# Reading an Interface Through Its Mutants: A Nanobody Against a DUF4253 Protein

The target was a DUF4253 domain-containing protein from the bacterial genus *Spirosoma*; DUF marks a domain of unknown function. The sequence studied may be only one domain of the full protein.

Target sequence: MVYCREIYFESYPPSIEKIVERVGQRTGIKVTYLADKWLLTNPANIADFFSLYPDEANTITLLNEGEVTDLLRATLYTLLEMGGYYSEWTC

The binder was a nanobody, a single antibody domain that usually meets its target through three loops, CDR1, CDR2 and CDR3.

Starting binder sequence: QVQLAESGGGLVQPGGSLRLSCSASGGTDDLLQEGWYRQAPGKQRELVASIVNELPSTTNYADSVKGRFTISRDNVEKRVYLEMNNLKPEDTAVYYCNAVDVFGQYWGQGTQVTVSS

Predicted structure:
Amino acid sequence: MVYCREIYFESYPPSIEKIVERVGQRTGIKVTYLADKWLLTNPANIADFFSLYPDEANTITLLNEGEVTDLLRATLYTLLEMGGYYSEWTC
Amino acid sequence: QVQLAESGGGLVQPGGSLRLSCSASGGTDDLLQEGWYRQAPGKQRELVASIVNELPSTTNYADSVKGRFTISRDNVEKRVYLEMNNLKPEDTAVYYCNAVDVFGQYWGQGTQVTVSS
């Protein structure tokens, strides 16, 4: 099952690099991303991955195809701590 | 399943104050953030204030309410409050309590706030 989360920011959203840095600090997991696609993976479990990318209208979008994991939760918490909020719409 | 219930709405004169309350029940242990949104007639629902469900709590406010509104949470009673001061006619709207987890979000039924002479 694919879950999509749109996280809106009142002003300019943080860079993906800054988000990933804070997620690593929160979890102790060395988060990996690939090429120009922001695919976040847990090196200890390669089935544990999701996509993170900037989108239109000051949003950061999360797409996950696997189970909800500690890495995904930590990333959502981090986005919300940085001033994000869920829109009334879901993708 | 999280259930949300708002209270505290009403009619108030410009410059007045109201305190909105939202109680949360059900599977509340996994909530990431709670907040207040409002919707005026003919407008889209907009964020008013949000509070992250982790200590120390981070709060966020819409620019139009900064300095006038305060969001807070009572972790013991599982209640979220919105203190609204120096109310203006443009604050007239239905106010909705909101809570989010990793799967999505939950809404209350809404409470009407009317600011008029």

Residues in both chains were numbered sequentially along the sequences shown. These structures and binding verdicts were all computed, not measured.

The site on the target combined helical residues (R26, T27, R73, A74, L76, Y77, T78, L80, E81), two strand residues (Y3, R5) and loop residues (V68 and G83 through E88). It offered greasy and aromatic surface edged with charge. In the starting model, binder CDR1 residue L32 lay on target L76, Y77 and L80. CDR2 residue V52 covered Y77, L80 and E81, while its neighbor E54 formed a salt bridge with R26. CDR3 residue V102 rested against V68, R73 and L76. Binder framework residues Y37 and L47 sat on Y85, and R45 paired with E88.

Each mutant below carried two replacements and was compared with the working design, meaning the best binder found up to that point.

## 1. V52I and Q105L

The mutant bearing V52I and Q105L was predicted to engage the target less tightly than the working design, here the starting binder. In CDR2, V52 had rested on target Y77, L80 and E81. In CDR3, the Q105 side chain had hydrogen-bonded to the backbone of target S87. The model of the mutant was too uncertain to show what replaced those contacts. Leucine cannot form a side-chain hydrogen bond, so losing that link may have contributed, but the two replacements could not be separated. The starting binder remained the working design.

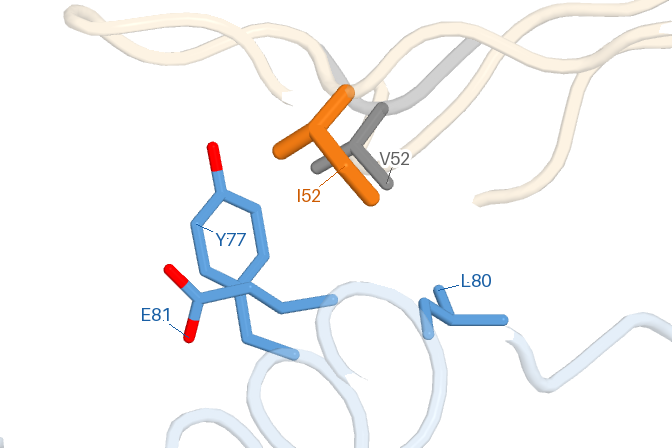
Close-up of V52I near target residues Y77, L80 and E81, with the old side chain in gray, the new one in orange and the target's residues in blue. Only one of the repeated predictions is pictured each time, with dashes for its possible hydrogen bonds; the description keeps to bonds found in a majority of the models.

## 2. E54W and L55G

Two replacements were made in CDR2: E54W and L55G. The predicted outcome for binding was a large decline. E54 had held a salt bridge with target R26 and touched Y77, though its negative charge also lay near that of E81. L55 had no steady contact with the target. No trustworthy arrangement emerged for the mutant, so the fate of W54 could not be read. Glycine has no side chain and makes a loop more flexible, which may have unsettled CDR2. Neither replacement was kept.

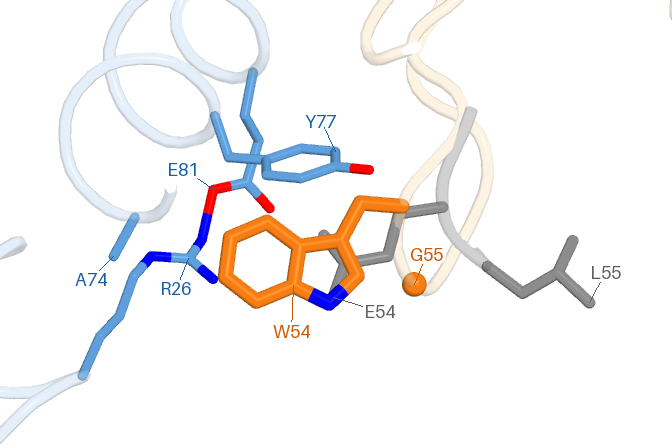
Close-up of E54W and L55G near target residues R26, A74, Y77 and E81.

## 3. E54W and G104N

The mutant with E54W and G104N was predicted to engage the target more strongly than the working design did. In CDR2, the salt bridge from E54 to target R26 gave way to a broad tryptophan lying against R26, Y77 and E81. The large aromatic surface probably suited this patch, and the replacement also removed a negative charge from beside E81. In CDR3, N104 made only the same glancing contacts with R5 and Y86 that G104 had made. Nearby, V102 moved its backbone hydrogen bond from R5 to Y3 and gained packing there. The share owed to each replacement stayed unknown. Both were carried forward, making W54 and N104 part of the working design.

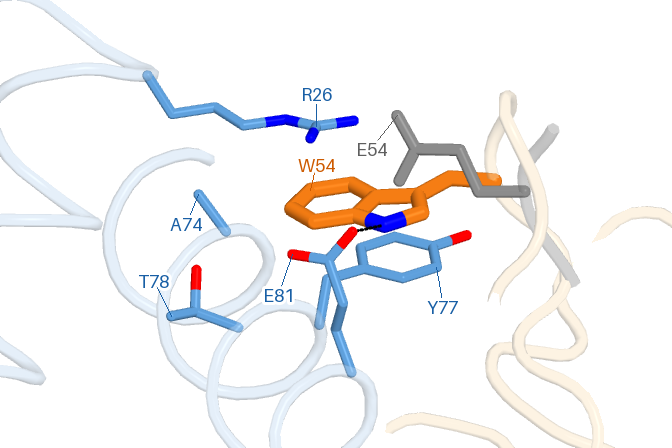
Close-up of E54W near target residues R26, A74, Y77, T78 and E81.

## 4. N53R and F103S

Replacements: N53R in CDR2 and F103S in CDR3. Predicted effect on the binder's hold on the target: much looser. N53 had only brushed target Y77. F103 had done more, resting on Y3 and V68 while its backbone hydrogen-bonded to R5. The new complex could not be modelled with confidence, so its contacts were not interpretable. Serine is small and polar, and probably could not cover Y3 and V68 as phenylalanine had. The arginine may also have done harm. The working design was unchanged.

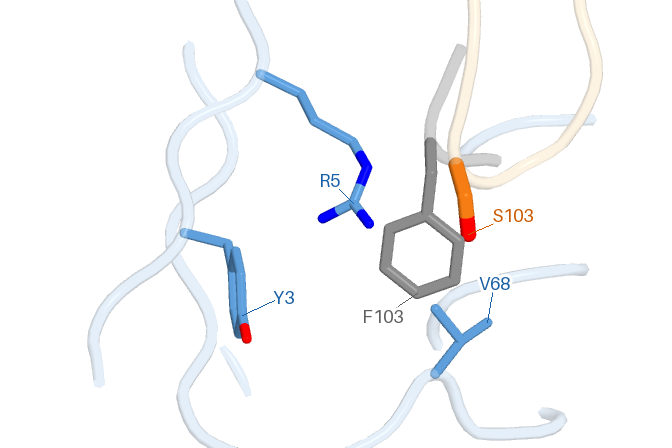
Close-up of F103S near target residues Y3, R5 and V68.

## 5. P56I and Q105D

With P56I and Q105D in place, the binder was predicted to outperform the working design. In CDR2, P56 had lightly touched target E81; I56 lightly touched both E81 and R26. Around it, W54 gained contact with T27, L55 settled on R26, and the N60 side chain formed a hydrogen bond to the backbone of E81. In CDR3, D105 gave up the bond that Q105 had made to the S87 backbone and kept only a slight contact with Y86. The fuller CDR2 contacts may have outweighed that loss, though the model did not isolate either replacement. I56 and D105 both entered the working design.

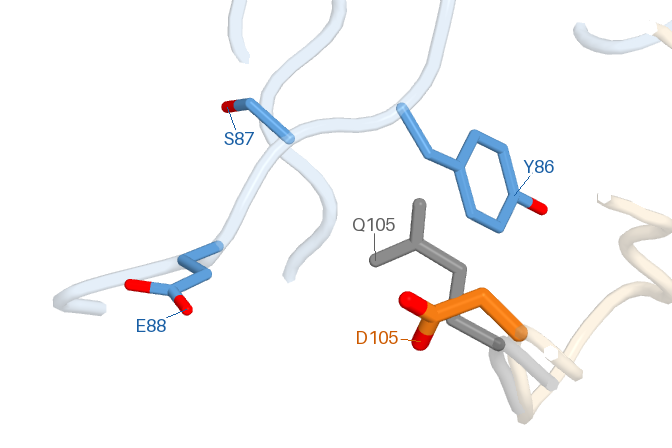
Close-up of Q105D near target residues Y86, S87 and E88.

## 6. V102T and F103N

Against this target, the mutant with V102T and F103N was predicted to be a far worse binder than the working design. Both positions lie in CDR3. V102 had packed against target Y3, V68, R73 and L76, with backbone hydrogen bonds to Y3 and Y86. T102 kept V68, R73 and L76 but lost Y3, and its backbone bonded to R5 instead. F103 had covered Y3 and V68; N103 offered a hydrogen bond to R5 in place of that packing. Two polar side chains were probably a poor exchange for nonpolar ones here. The working design kept V102 and F103.

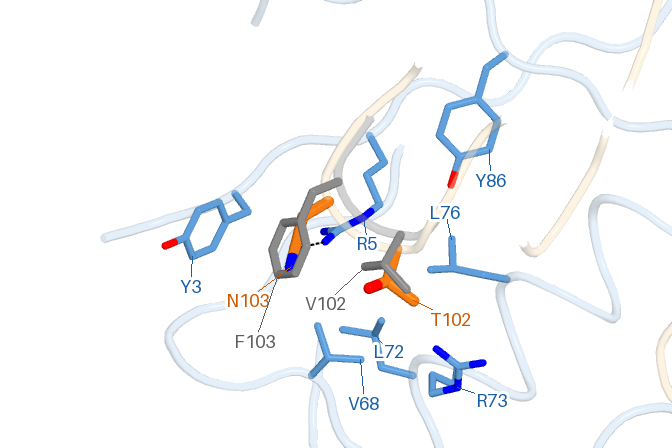
Close-up of V102T and F103N near target residues Y3, R5, V68, L72, R73, L76 and Y86.

## 7. T58V and D105F

The mutant bearing T58V and D105F was predicted to engage the target less tightly than the working design. V58, at the end of CDR2, still rested on target E81 as T58 had. In CDR3, F105 reached Y86, S87 and E88, where D105 had made only a light contact with Y86, and binder W107 gained contact with E88. Against these gains, V102 lost its backbone hydrogen bond to Y86. The contacts did not clearly explain the decline, a reminder that more contact need not mean better predicted binding. Neither replacement was kept.

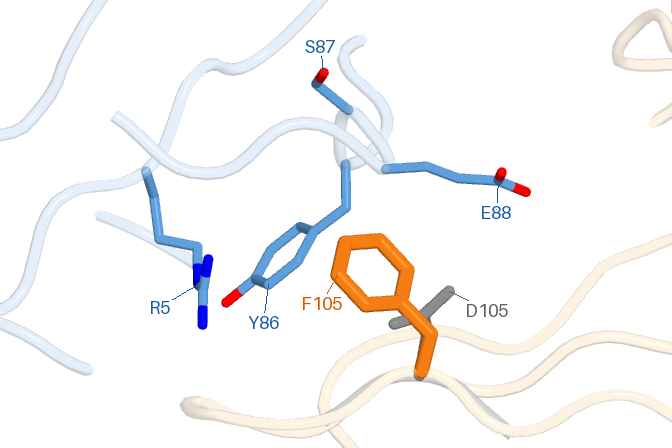
Close-up of D105F near target residues R5, Y86, S87 and E88.

## 8. W54L and L55Y

Two replacements were made side by side in CDR2: W54L and L55Y. The predicted outcome for binding was a large decline. W54 had spread across target R26, T27, A74, Y77 and E81, whereas L54 kept only Y77. L55 had rested on R26, but Y55 found no steady partner. The hydrogen bond from the N60 side chain to the E81 backbone also disappeared. Leucine's smaller side chain probably left much of the tryptophan's patch uncovered, though L55Y may have shared the blame. W54 and L55 stayed in the working design.

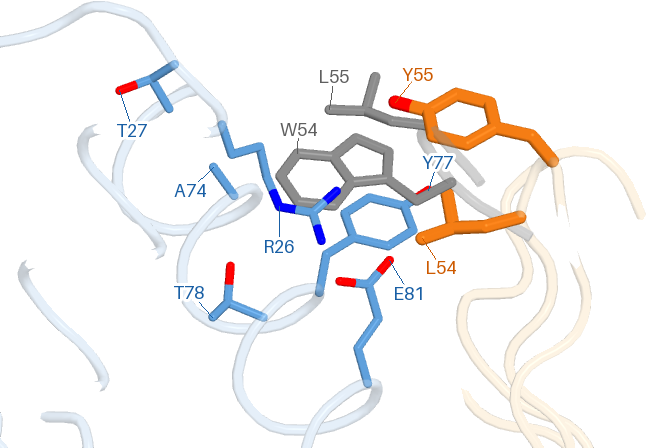
Close-up of W54L and L55Y near target residues R26, T27, A74, Y77, T78 and E81.

## 9. L31M and I56L

The mutant with L31M and I56L was predicted to engage the target much less strongly than the working design did. L31, in CDR1, had made slight contact with target Y77, and I56, in CDR2, had grazed R26 and E81. Both replacements kept a nonpolar side chain of roughly similar size, yet the predicted complex lost its definition and its contacts could not be trusted. Nothing in the earlier contacts accounted for so large a drop. The working design was left as it was.

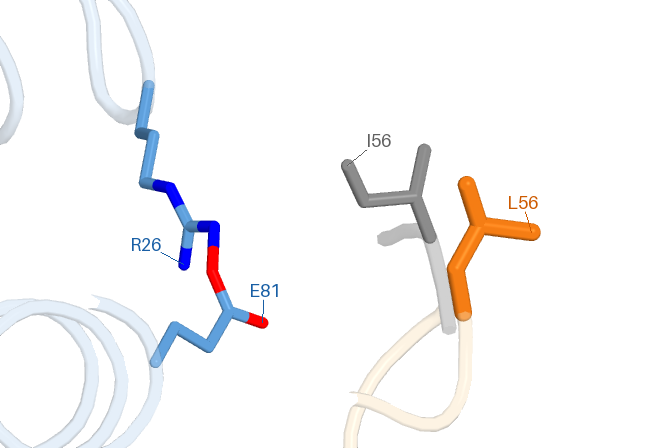
Close-up of I56L near target residues R26 and E81.

## 10. V52K and T58K

Replacements: V52K and T58K, both in CDR2. Predicted effect on the binder's hold on the target: much looser. V52 had packed on target Y77, L80 and E81, and T58 had rested on E81. Lysine's positive charge might seem a natural partner for E81, but no dependable binding arrangement was found. A long, charged side chain was probably a poor substitute for compact valine against Y77 and L80. With two lysines introduced together, their separate effects remained unknown. V52 and T58 were retained.

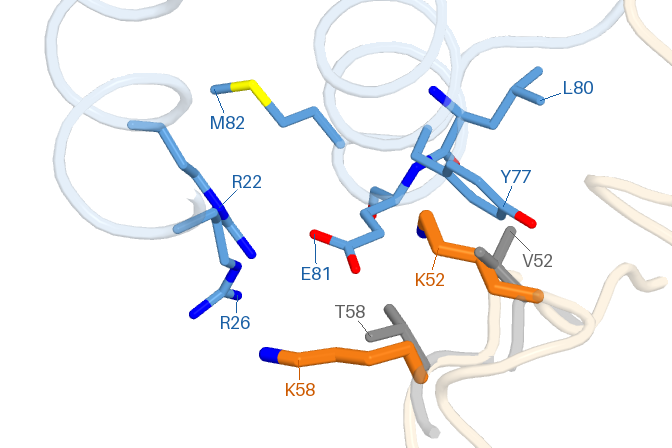
Close-up of V52K and T58K, with the variant laid onto the earlier design's pose, near target residues R22, R26, Y77, L80, E81 and M82.

## 11. Q33Y and D105K

With Q33Y and D105K in place, the binder was predicted to underperform the working design. In CDR1, Q33 had packed on target L80 and used its side chain to hydrogen-bond to the G84 backbone. Y33 lost that bond but touched L80, Y85 and Y86. In CDR3, K105 was well occupied, bonding to the backbones of S87 and W89 and resting on T90. Meanwhile, L32 left L76 and L80 for Y86, and Y37 stopped packing on Y85. The bulkier tyrosine may have displaced these neighbors, at a cost that the new contacts did not repay. Q33 and D105 stayed.

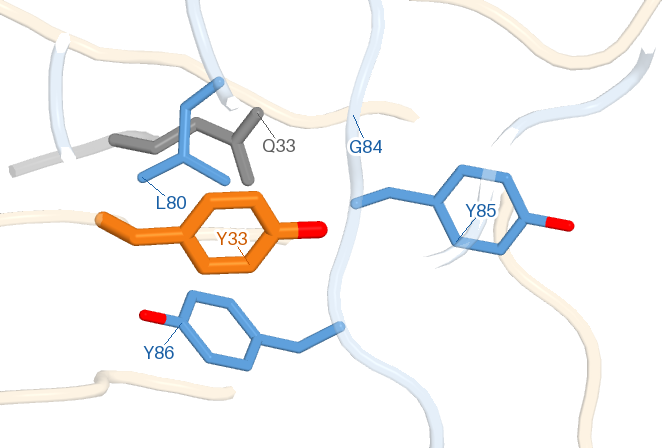
Close-up of Q33Y near target residues L80, G84, Y85 and Y86.

## 12. L32F and W54L

Against this target, the mutant with L32F and W54L was predicted to be a far worse binder than the working design. In CDR1, F32 kept L32's contacts with target L76, Y77 and L80 and added Y86. In CDR2, L54 held Y77 and E81 and gained L80, but lost W54's contacts with R26, T27 and A74. The whole binder shifted on the target. Q33 swapped L80 and the G84 backbone for Y86, and Y37 left Y85 to bond with the E88 backbone. Losing tryptophan's breadth was again a plausible cause, though L32F could have driven the shift. Both original residues were kept.

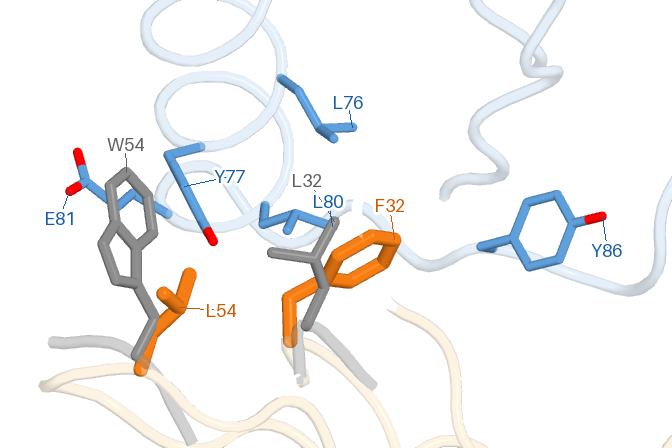
Close-up of W54L and L32F, with the old binder laid onto the new pose, near target residues L76, Y77, L80, E81 and Y86.

## 13. L55Y and F103V

The mutant bearing L55Y and F103V was predicted to engage the target less tightly than the working design. In CDR2, Y55 appeared well placed this time: it stayed on target R26, its side chain bonded to the R26 backbone, and its own backbone bonded to E81. In CDR3, V103 still touched Y3 but lost V68 and the backbone hydrogen bond to R5. L32 and Q33 also moved away from L80 toward Y86. Valine was probably too small to fill phenylalanine's place, although L55Y was not cleared of blame. The working design stood.

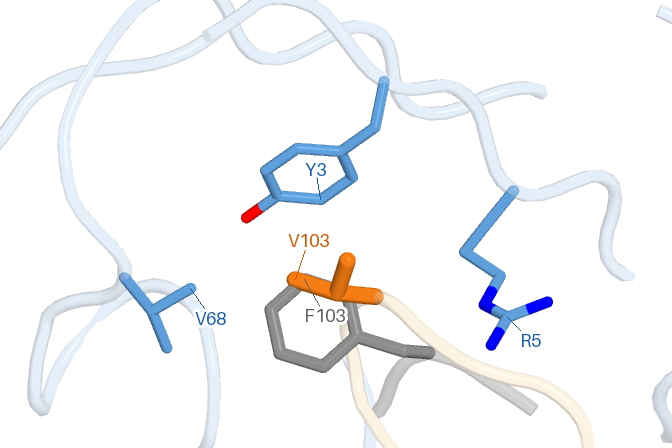
Close-up of F103V near target residues Y3, R5 and V68.

## 14. V52M and V102W

Two replacements were made to the binder: V52M in CDR2 and V102W in CDR3. The predicted outcome for binding was a large decline. V52 had sat against target Y77, L80 and E81. V102 had packed among Y3, V68, R73 and L76, with backbone hydrogen bonds to Y3 and Y86. The mutant's placement was too uncertain for its contacts to be read. Both new side chains were larger than valine, and tryptophan in particular probably did not fit where V102 had been. Both valines were retained.

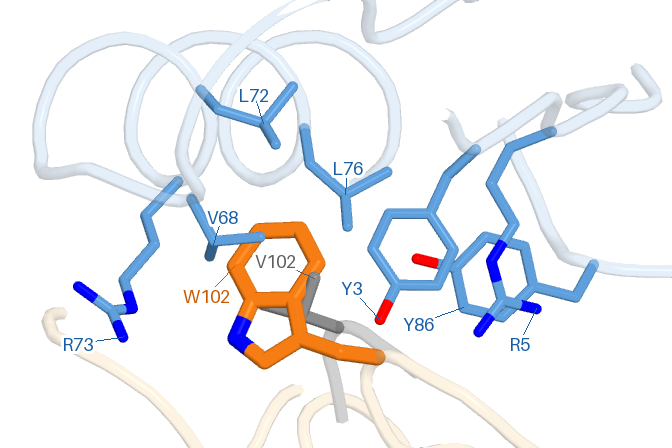
Close-up of V102W near target residues Y3, R5, V68, L72, R73, L76 and Y86.

## 15. L32E and V52N

The mutant with L32E and V52N was predicted to engage the target much less strongly than the working design did. L32, in CDR1, and V52, in CDR2, had both rested on target Y77 and L80, with L32 also touching L76 and V52 touching E81. No reliable complex was predicted after the replacements. Putting a charged and a polar side chain against this largely nonpolar patch was probably unfavorable, and E32 would also have brought negative charge toward the region of E81. The working design kept L32 and V52.

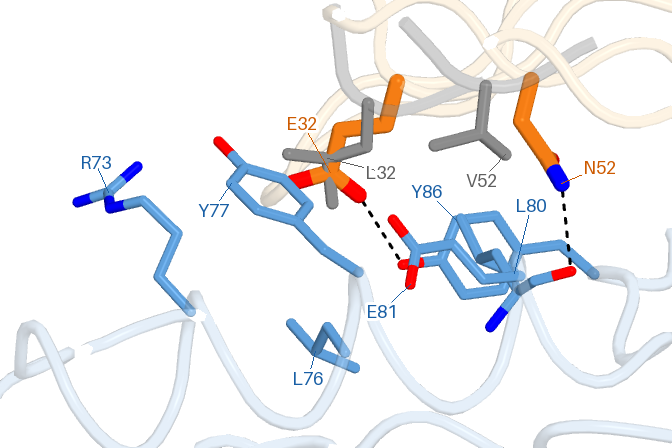
Close-up of L32E and V52N near target residues R73, L76, Y77, L80, E81 and Y86.

## 16. I56L and D101E

Replacements: I56L in CDR2 and D101E in CDR3. Predicted effect on the binder's hold on the target: much looser. L56 kept a light touch on target E81 but lost the one on R26. W54 lost T27, and N60 lost its bond to the E81 backbone. In CDR3, the backbone hydrogen bond at position 101 moved from Y86 to R5, V102 no longer packed on Y3, and D105 gained a salt bridge with R5. The longer glutamate may have disturbed the loop, and the new salt bridge did not rescue the prediction. I56 and D101 remained.

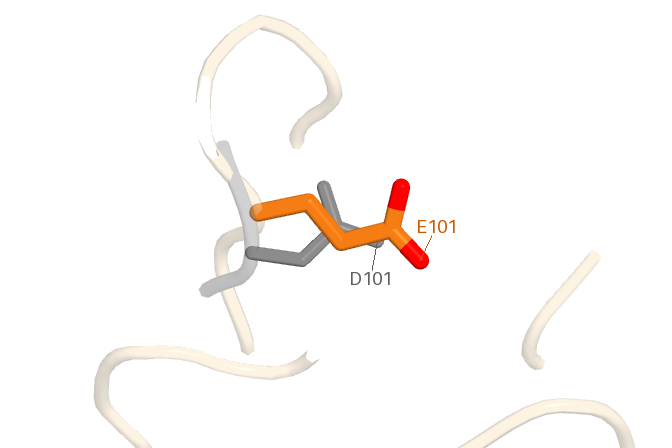
Close-up of D101E, with no target residue close enough to be drawn.

## 17. L32V and F103H

With L32V and F103H in place, the binder was predicted to underperform the working design. In CDR1, V32 kept target Y77 and L80 but no longer reached L76. In CDR3, H103 kept Y3 and the backbone hydrogen bond to R5 but lost V68. V52 also lost Y77, and N60 lost its bond to the E81 backbone. Both new side chains were smaller than the ones they replaced, which probably thinned the nonpolar contact. Neither replacement entered the working design.

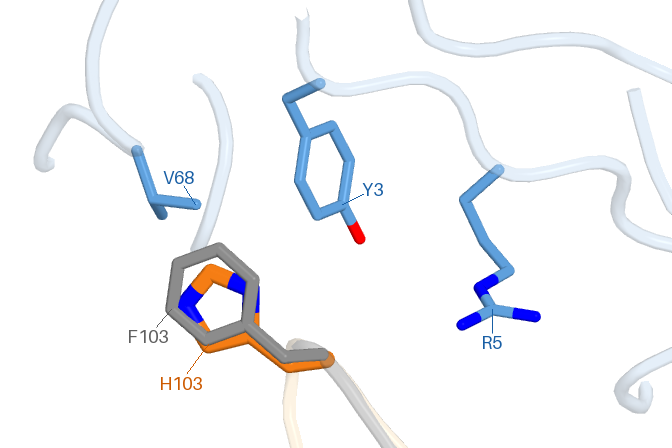
Close-up of F103H near target residues Y3, R5 and V68.

## 18. L31Y and I56D

Against this target, the mutant with L31Y and I56D was predicted to be a far worse binder than the working design. In CDR1, Y31 made only the same slight contact with target Y77 that L31 had made. In CDR2, D56 formed a salt bridge with R26, where I56 had made a light contact. W54 lost T27, however, and the N60 side chain moved its hydrogen bond from the E81 backbone to that of L80. D56 also placed negative charge in E81's neighborhood, which may have offset the attraction to R26. The working design was unchanged.

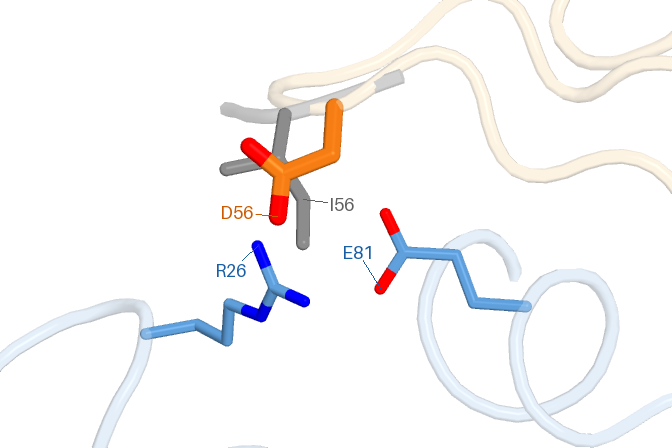
Close-up of I56D near target residues R26 and E81.

## 19. L55I and D105Q

The mutant bearing L55I and D105Q was predicted to engage the target more tightly than the working design. In CDR2, I55 rested on target R26 just as L55 had. In CDR3, Q105 restored the starting residue and its side-chain hydrogen bond to the S87 backbone, where D105 had only lightly touched Y86. That bond may have helped, but it was no guarantee: K105 had made one in a mutant that declined. The contacts did not settle how much I55 contributed. Both replacements were carried forward.

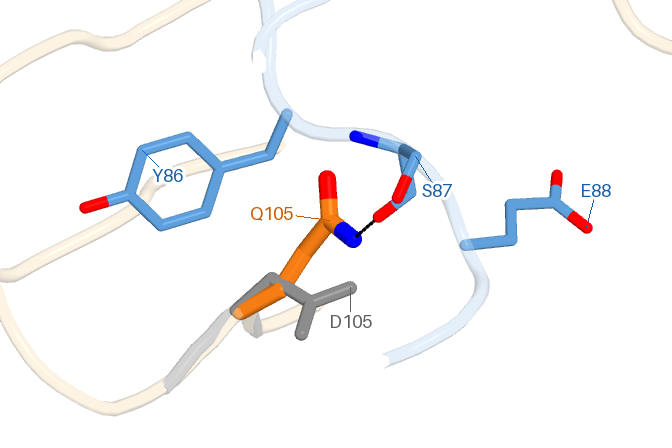
Close-up of D105Q near target residues Y86, S87 and E88.

## The Final Design

The last mutant was the best overall. It differed from the starting binder by E54W, L55I, P56I and G104N, and was predicted to bind far better, with a confidently modelled interface.

Final binder sequence: QVQLAESGGGLVQPGGSLRLSCSASGGTDDLLQEGWYRQAPGKQRELVASIVNWIISTTNYADSVKGRFTISRDNVEKRVYLEMNNLKPEDTAVYYCNAVDVFNQYWGQGTQVTVSS

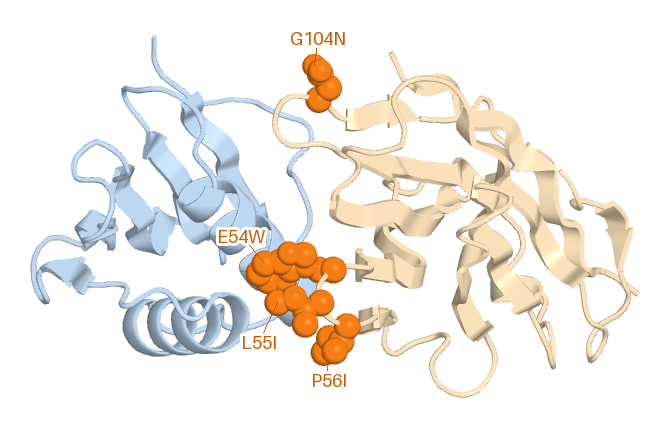
The whole final complex, with the target in pale blue, the binder in pale orange and the side chains that differ from the start as orange spheres.

## What This Target Wants from a Binder

The predictions favored a nonpolar core supplied by all three loops. On the binder, L32 and V52 covered target Y77 and L80. At 32, a smaller, a larger aromatic and a charged side chain all appeared in mutants that declined. At 52, so did larger nonpolar, polar and charged ones. Leucine and compact valine therefore look like the safest choices.

Position 54 favored a broad aromatic. Tryptophan lay across R26, T27, A74, Y77 and E81, and both mutants that exchanged it for leucine fell far. Beside it, isoleucine was favored at 55 and 56, while glycine or tyrosine at 55, and leucine or aspartate at 56, came with declines.

In CDR3, the predictions favored valine at 102, against Y3, V68, R73 and L76, and phenylalanine at 103, against Y3 and V68. Every replacement tried at 103 (serine, asparagine, valine and histidine) accompanied a decline. Q33 was best left alone, with its side chain bonded to the G84 backbone. Position 105 was harder to read: glutamine ended in the best design, yet aspartate had served in an earlier improvement.

The predictions advised against placing polar or charged groups in the nonpolar core, and against counting on a new salt bridge or extra contacts to make up for lost packing. Because every mutant paired two replacements, these remain lessons about likely contributions, not proof for any single residue.